# Minibinder variants against the acetylase RimI

The target is ribosomal protein S18 acetylase RimI from Flavobacteriaceae.

Target sequence: MKITYCSSKTEKELVQIVRLQQENLYHNVSNEEKLAEGFLTVEHTLQLLDQMGKVCSHTIAKDEQGNLAGYALSMHPSFKDDIEVLKPLFEVLDPLIAPEEKYMLMGQICVSKNHRKQGVFRGLYAHMKEQLKQEYDTIVTEIDALNNRSMQAHKAVGFEEMARYTANEQEWVVVRMQL

Starting binder: MTRFNLDPAERHLGRRFLRFYNAQDADLNSDEEMEAFVRAFVDEVIADGDPEVAGLSREEMEALARIFLRVYQNYDD

Co-folded model of the target and the binder:
Amino acid sequence: MKITYCSSKTEKELVQIVRLQQENLYHNVSNEEKLAEGFLTVEHTLQLLDQMGKVCSHTIAKDEQGNLAGYALSMHPSFKDDIEVLKPLFEVLDPLIAPEEKYMLMGQICVSKNHRKQGVFRGLYAHMKEQLKQEYDTIVTEIDALNNRSMQAHKAVGFEEMARYTANEQEWVVVRMQL
Amino acid sequence: MTRFNLDPAERHLGRRFLRFYNAQDADLNSDEEMEAFVRAFVDEVIADGDPEVAGLSREEMEALARIFLRVYQNYDD
């Protein structure tokens, strides 16, 4: 199956991102508060995704039929106050990143269950690097320290550990990739 | 980057799931295999009598485990 990678441009593509993100949300009617907040991953409104994408387009992967195979969100640091759960990350980053370093946060990466084991994770990051290398110095993200698969996958694409911190009894590894 | 907005019991279950997932070195390729993996995890948690998840029903633990599994398979490139 041929997968193509591109920068997001349309509202239709943003709707596809939201729909794929929602496949990772917990839907149990006995927990209405959790349904409303999207408790397993950061949930983005279409409006926030649109605002973020206007500053820097998101990276998307499509199959030959136009189905979304995956995405990697570009989150410029100017959005740091828009996602509450990420505030501890920015408290760690602000003193560590030199004022002249231009970084883009990879906000969330996701691969469709129907497109696993086809190199989509690597392809998303490869496109994101090409998109950003002329203007940005680094890509930054964070990984649950217990997530061995994510740690190995990010190391394989060129990320290196820069810090660790604990928030709400969860250890996070902050990683950075040079562009 | 993956963040979980979970209450303490659910967060504890998630940590147990990650350890179980890491230890199994699983290569799950079908819905049936994934459901069997989820069931095996929840069976272990119930058999251990873990008081930190006592407020979660079997159905809730299975639903959470399916989502944990899907999220962590994201990195099976």

Every structure here is computed, and every effect on binding is a judgment drawn from the predicted interface, not a measurement.

## 1. N5S and E10Q

Binder loop residue Asn5 grazes target Glu37 and Phe39, while Glu10, in the binder's helix 1, forms a salt bridge with target Lys34. With both swaps, the variant ranks about level with the start, which remains the current lead. Neither new residue keeps a steady contact, suggesting that this salt bridge is dispensable.

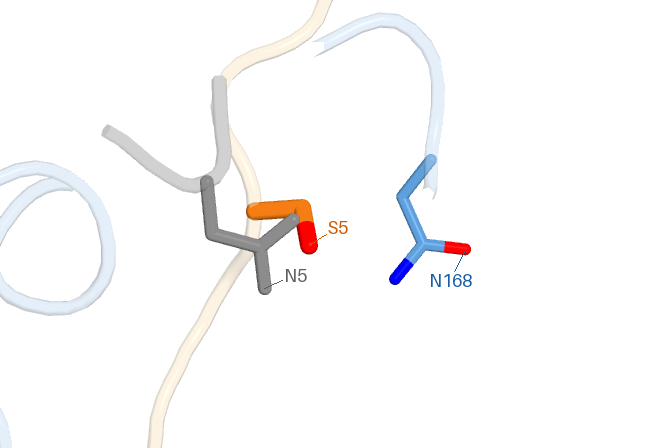
N5S near target Asn168, with the old binder overlaid on the new pose, the old side chain in gray, the new in orange and the target in blue. Here and below, any dashes link polar atoms that lie close in one sampled model; the text goes by what most predictions agree on, which may be fewer bonds.

## 2. D7L

Asp7, in the binder's opening loop, also pairs with target Lys34. Swapping it for leucine is predicted to be harmless, and the lead stays as it is. Leu7 finds no lasting partner on the target, so this charge pair also seems to contribute little.

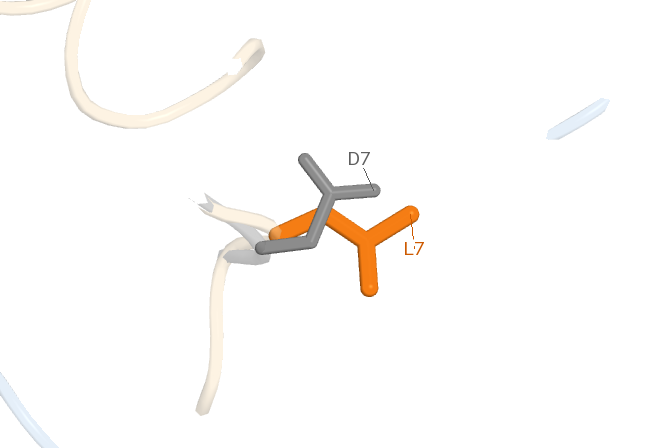
D7L, with the old binder overlaid on the new pose and no target residue near enough to draw.

## 3. Q73E

In binder helix 3, Gln73 lies against target Arg116 and hydrogen-bonds to it. Glutamate leaves the ranking essentially unchanged and is not kept. Glu73 still touches Arg116 but trades the hydrogen bond for a salt bridge with target Arg149, perhaps an even exchange.

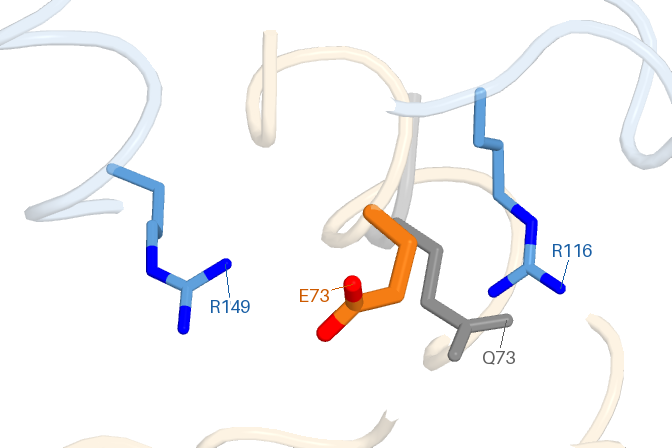
Q73E with target Arg116 and Arg149.

## 4. F68W and N74A

Both swaps fall in binder helix 3. Phe68 has no steady contact with the target, whereas Asn74 hydrogen-bonds to the backbone of target Ile109 and Val111 and touches Cys110. The variant ranks lower and is dropped.

The binder can no longer be placed reliably. Alanine cannot make the side-chain hydrogen bonds of asparagine, but the bulkier tryptophan could also disturb the binder's fold.

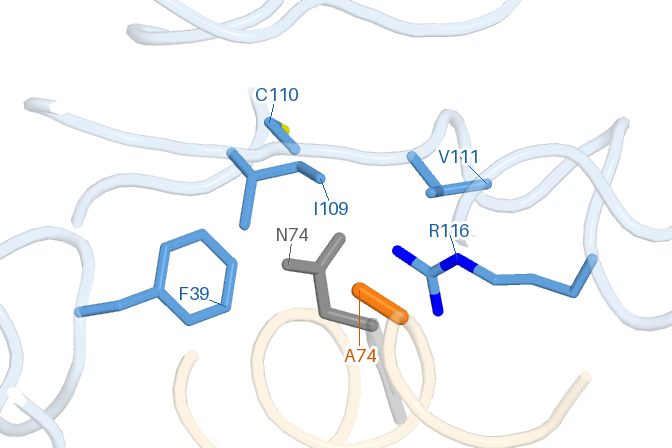
N74A with target Phe39, Ile109, Cys110, Val111 and Arg116.

## 5. L6W

Binder loop residue Leu6 rests against target Phe39. Tryptophan here is predicted to be harmless, with no gain to carry forward. Trp6 meets the same phenylalanine, while binder Asn74 loses its hydrogen bond to target Ile109. The larger ring apparently offers little beyond what leucine supplies.

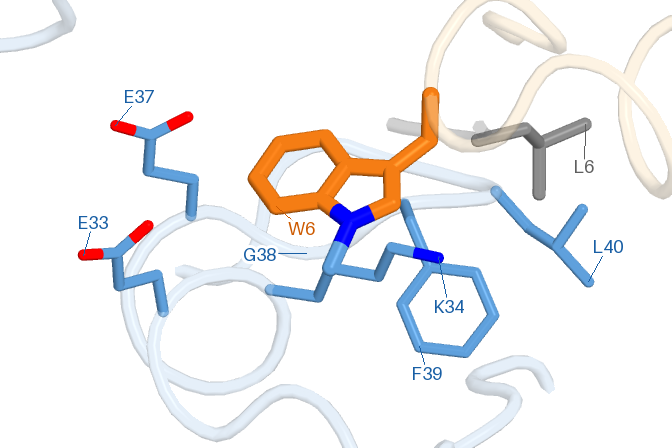
L6W with target Phe39 and neighbors including Lys34, Glu37 and Leu40.

## 6. N29E and N74L

Binder loop residue Asn29 hydrogen-bonds to target Lys117, and binder Asn74 engages the target strand from Ile109 to Val111. Together these swaps are predicted to destabilize the complex, so the current lead stands.

The pose is too uncertain for new contacts to be read. Both variants lacking Asn74 rank lower, which hints that its amide matters, though each carries another swap that could be responsible.

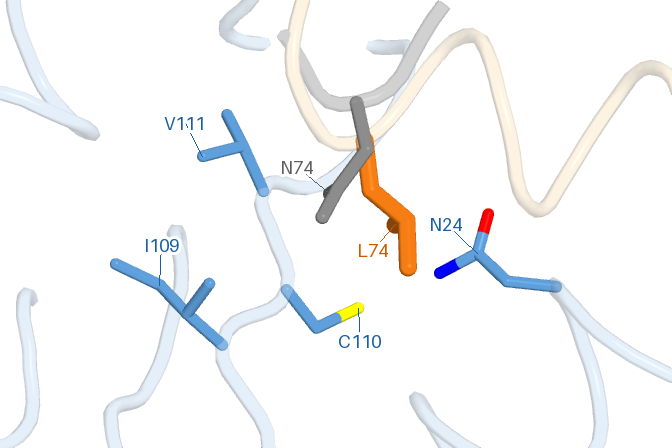
N74L with target Asn24, Ile109, Cys110 and Val111.

## 7. R3M and Y75M

Binder loop residue Arg3 sits among target Val42, Val85 and Trp172, forms a salt bridge with Glu142, and hydrogen-bonds to Tyr165 and the backbone of Thr41 and Val85. In helix 3, binder Tyr75 nestles against target Phe121, Asn147, Arg149, Ser150 and His154.

The pair is predicted to be harmful and is discarded. No trustworthy pose emerges. Methionine supplies neither arginine's charge nor tyrosine's ring, and either loss might account for the drop.

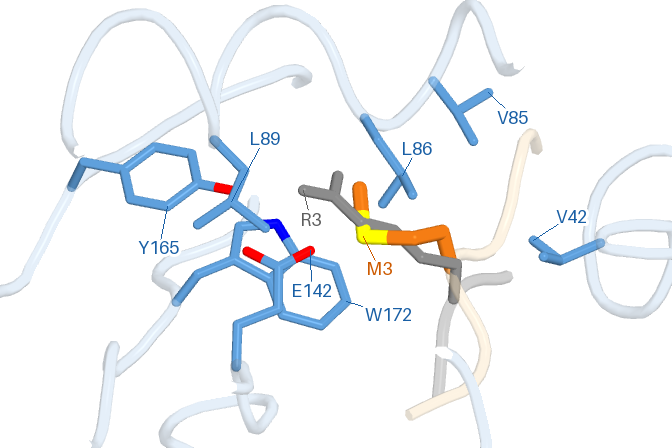
R3M among target residues including Val42, Val85, Glu142 and Trp172.

## 8. R3E and D76T

Binder Arg3 pairs with target Glu142. In the binder's tail, Asp76 pairs with target Arg149 and shares a backbone hydrogen bond with target Lys117. This variant ranks below the current lead and is set aside.

Its placement on the target is unresolved. Glu3 may repel target Glu142, and Thr76 cannot form a salt bridge, but the two effects cannot be separated.

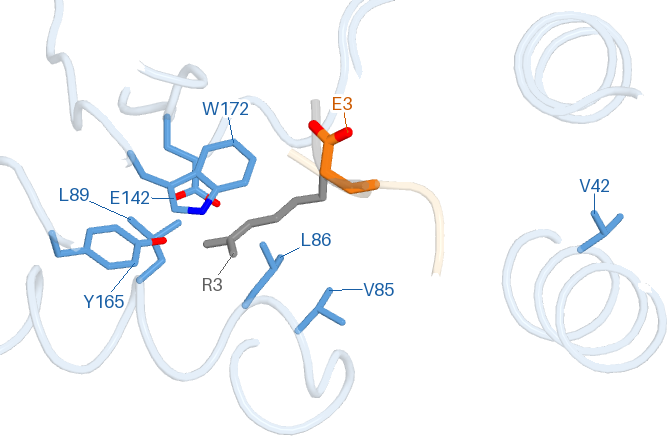
R3E among target residues including Val85, Glu142, Tyr165 and Trp172.

## 9. R3H

This swap alone replaces binder Arg3, which reaches past target Val85 and Trp172 to Glu142 and Tyr165. The variant ranks higher and becomes the current lead.

His3 keeps contact with target Val42, Val85 and Trp172, adds Leu86, and hydrogen-bonds to Glu142 in place of the salt bridge. Binder Met1 also picks up target Leu89. A compact polar ring may suit this largely hydrophobic pocket by satisfying the glutamate without burying a long, charged side chain.

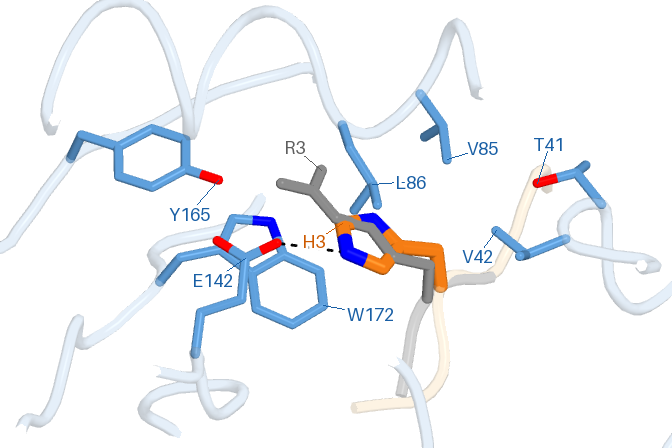
R3H with target Thr41, Val42, Val85, Leu86, Glu142, Tyr165 and Trp172.

## 10. D27Y

Binder loop residue Asp27 forms a salt bridge with target Lys117. The ranking hardly moves with tyrosine, so aspartate stays. Tyr27 leans on the same lysine, and binder Tyr21 regains a hydrogen bond to target Arg149. These contacts may make up for the lost charge pair.

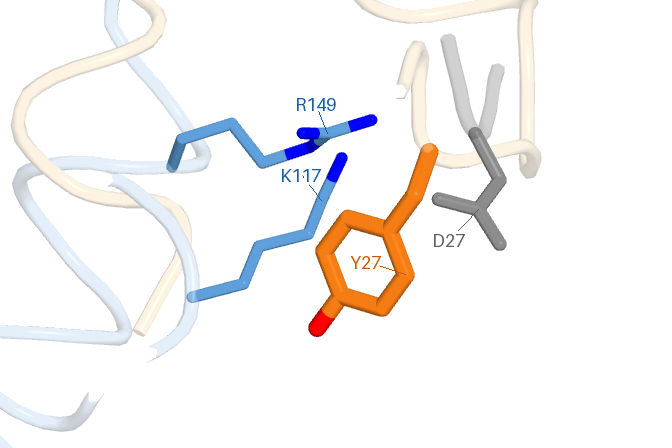
D27Y with target Lys117 and Arg149.

## 11. Q73L

Binder Gln73, which touches and hydrogen-bonds to target Arg116 from helix 3, now becomes leucine. The swap is predicted to stabilize the complex greatly and joins His3 in the current lead.

Leu73 lies against Arg116 without the hydrogen bond, and binder Asp76 gains a salt bridge to that arginine. Since glutamate makes no difference here, the position probably favors a nonpolar surface along the arginine's carbon chain. Leucine's preference for helices may also contribute.

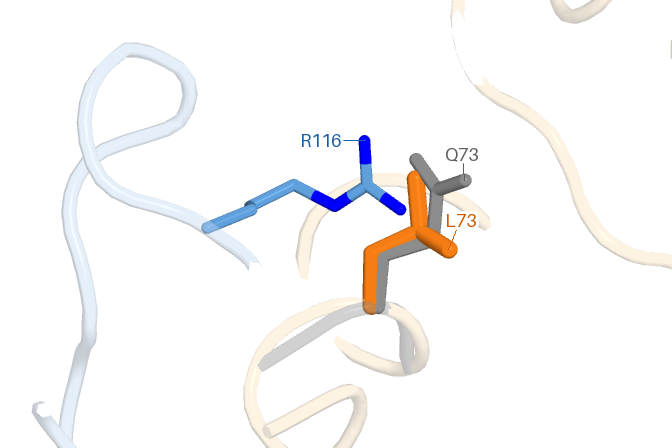
Q73L with target Arg116.

## 12. R15M

Arg15, in binder helix 1, contacts target Leu146. With methionine the design ranks lower, and arginine is retained. Met15 still touches Leu146, so the contacts do not explain the drop. The positive charge may be useful near acidic target residues such as Asp144 and Glu169.

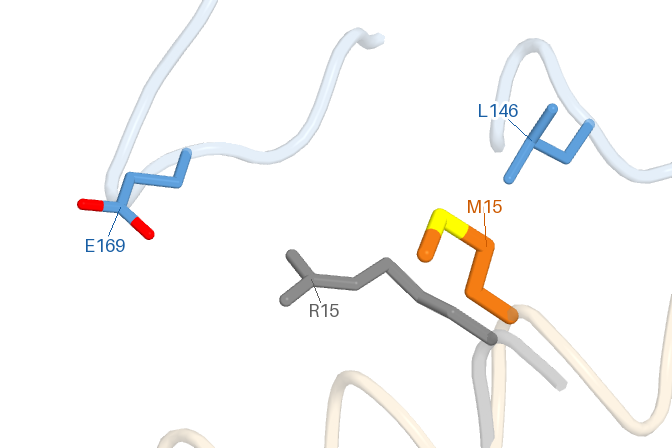
R15M with target Leu146 and Glu169.

## 13. Y21D and L64V

In the current lead, Tyr21 of helix 1 rests against target Arg149, while Leu64 of helix 3 has no persistent target contact. The combination is predicted to be helpful, and both swaps are carried forward.

Asp21 stays against Arg149 and adds a salt bridge to it, whereas Val64 finds no steady partner. The charge pair is the likelier cause, although this variant alone cannot assign the credit.

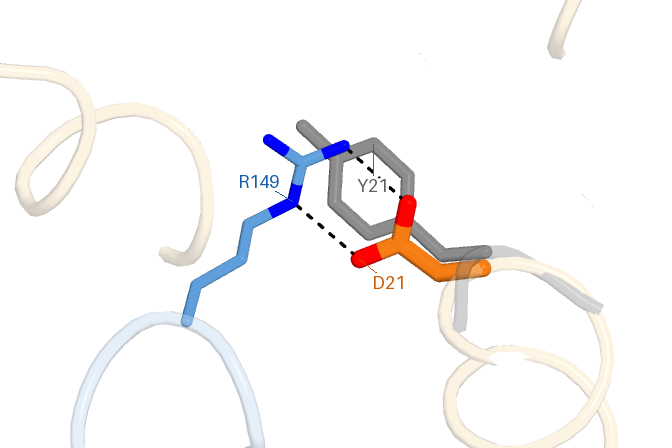
Y21D with target Arg149.

## 14. V64L

Binder Val64, which makes no steady target contact, returns to leucine. The result ranks higher and takes over as the current lead.

Leu64 has no steady partner either, so the reason may lie within the binder, where leucine suits a helix better than β-branched valine. This design differs from variant 11 only by Y21D, which isolates that swap as helpful in the predictions.

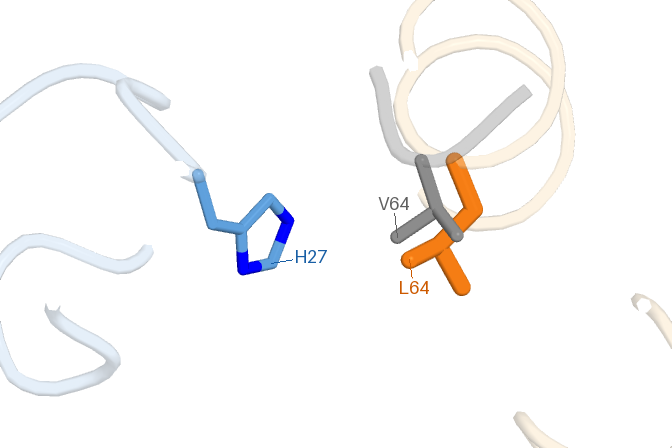
V64L with target His27.

## 15. N22V

From binder helix 1, Asn22 hydrogen-bonds to the backbone of target Leu146 and touches Asn148. Valine is predicted to destabilize the complex severely and is rejected.

Val22 only brushes those residues, and the salt bridge from binder Arg15 to target Asp144 disappears. Valine's side chain cannot hydrogen-bond, so the swap probably removes an anchor holding helix 1 to this target loop.

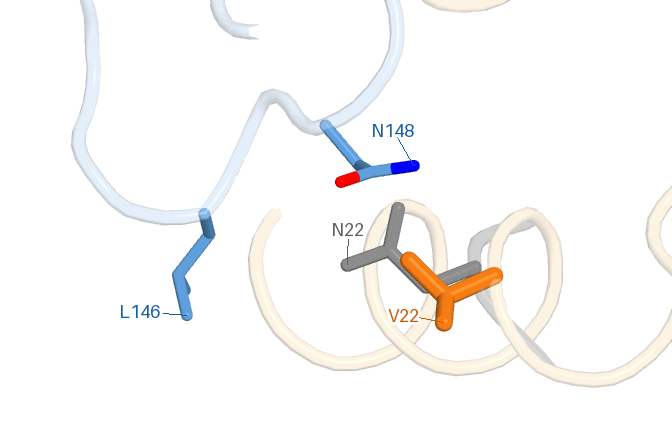
N22V with target Leu146 and Asn148.

## 16. D77Y

The binder's C-terminal Asp77 hydrogen-bonds to the target backbone from Gln118 through Arg122 and forms a salt bridge with Arg122. The tyrosine variant ranks lower, leaving the lead unchanged.

Tyr77 holds no stable contact, and binder Asp76 loses its links to target Lys117 and Arg149. Backbone amides at the start of a helix tend to welcome a small anion, and a bulky neutral ring is likely a poor substitute.

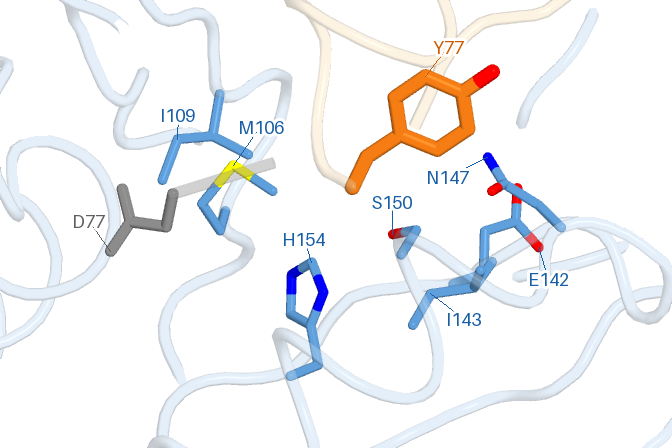
D77Y, with the old binder overlaid on the new pose and target residues including Met106, Ile109, Glu142 and His154.

## 17. A63S

Ala63, in binder helix 3, makes only glancing contact with target Val29. Serine is predicted to be harmless but is not adopted. Ser63 settles against Val29 and hydrogen-bonds to target His27, a bond that may do little more than replace one with water.

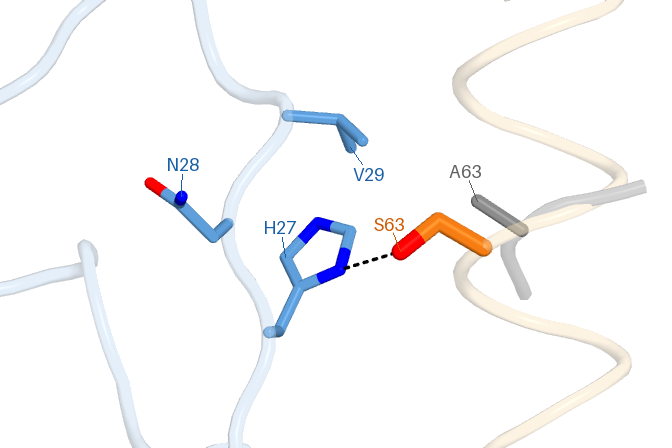
A63S with target His27, Asn28 and Val29.

## 18. H3I

Binder His3 sits against target Val85, Leu86 and Trp172 and hydrogen-bonds to Thr41 and Glu142. Isoleucine is predicted to be harmful, so histidine stays.

Ile3 leaves the pocket for target Leu25, and binder Met1 and Phe4 lose contacts too. Hydrophobicity alone seems insufficient to seat the loop, perhaps because target Glu142 needs a hydrogen-bond donor.

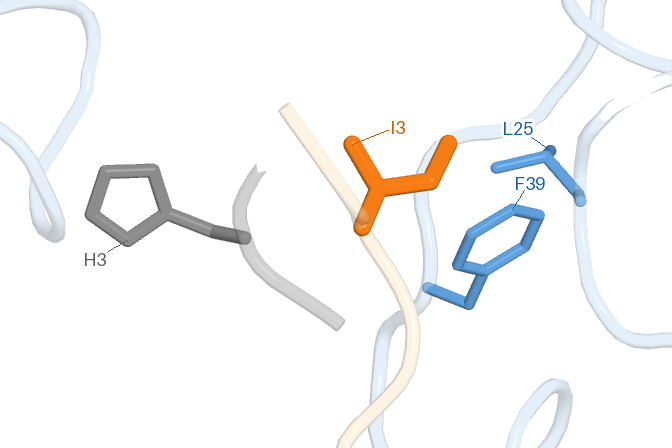
H3I with target Leu25 and Phe39, the old binder overlaid on the new pose.

## The top-ranked design

Variant 14 is the best overall and ranks far higher than the start. It carries R3H, Y21D and Q73L.

Final sequence: MTHFNLDPAERHLGRRFLRFDNAQDADLNSDEEMEAFVRAFVDEVIADGDPEVAGLSREEMEALARIFLRVYLNYDD

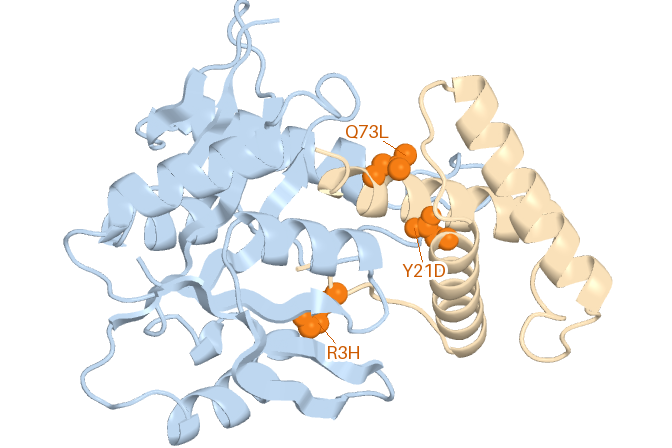
The whole final complex, with the target pale blue, the binder pale orange and side chains that differ from the start as orange spheres.

## What RimI wants from a binder

In the binder's opening loop, the predictions favor a compact, hydrogen-bonding ring at position 3. Histidine meets both target Glu142 and the hydrophobic wall of Val85, Leu86 and Trp172, with binder Met1 covering nearby target leucines.

Along helix 1, they favor matched polar partners: binder Arg15 near target Asp144, binder Asp21 against target Arg149, and especially binder Asn22 at the backbone of target Leu146.

In helix 3 and the tail, they favor leucine at position 73 against target Arg116, leucine over valine at 64, and a small acid at 77 for the target backbone leading into Arg122. Binder Asn74, Tyr75 and Asp76 also look worth keeping, though the evidence comes from paired swaps.

The predictions argue against nonpolar replacements at binder positions 3, 15 and 22, and against a bulky ring at 77. They are largely indifferent to the swaps tried at 5, 6, 7, 10, 27 and 63, even where a salt bridge is lost or a hydrogen bond gained.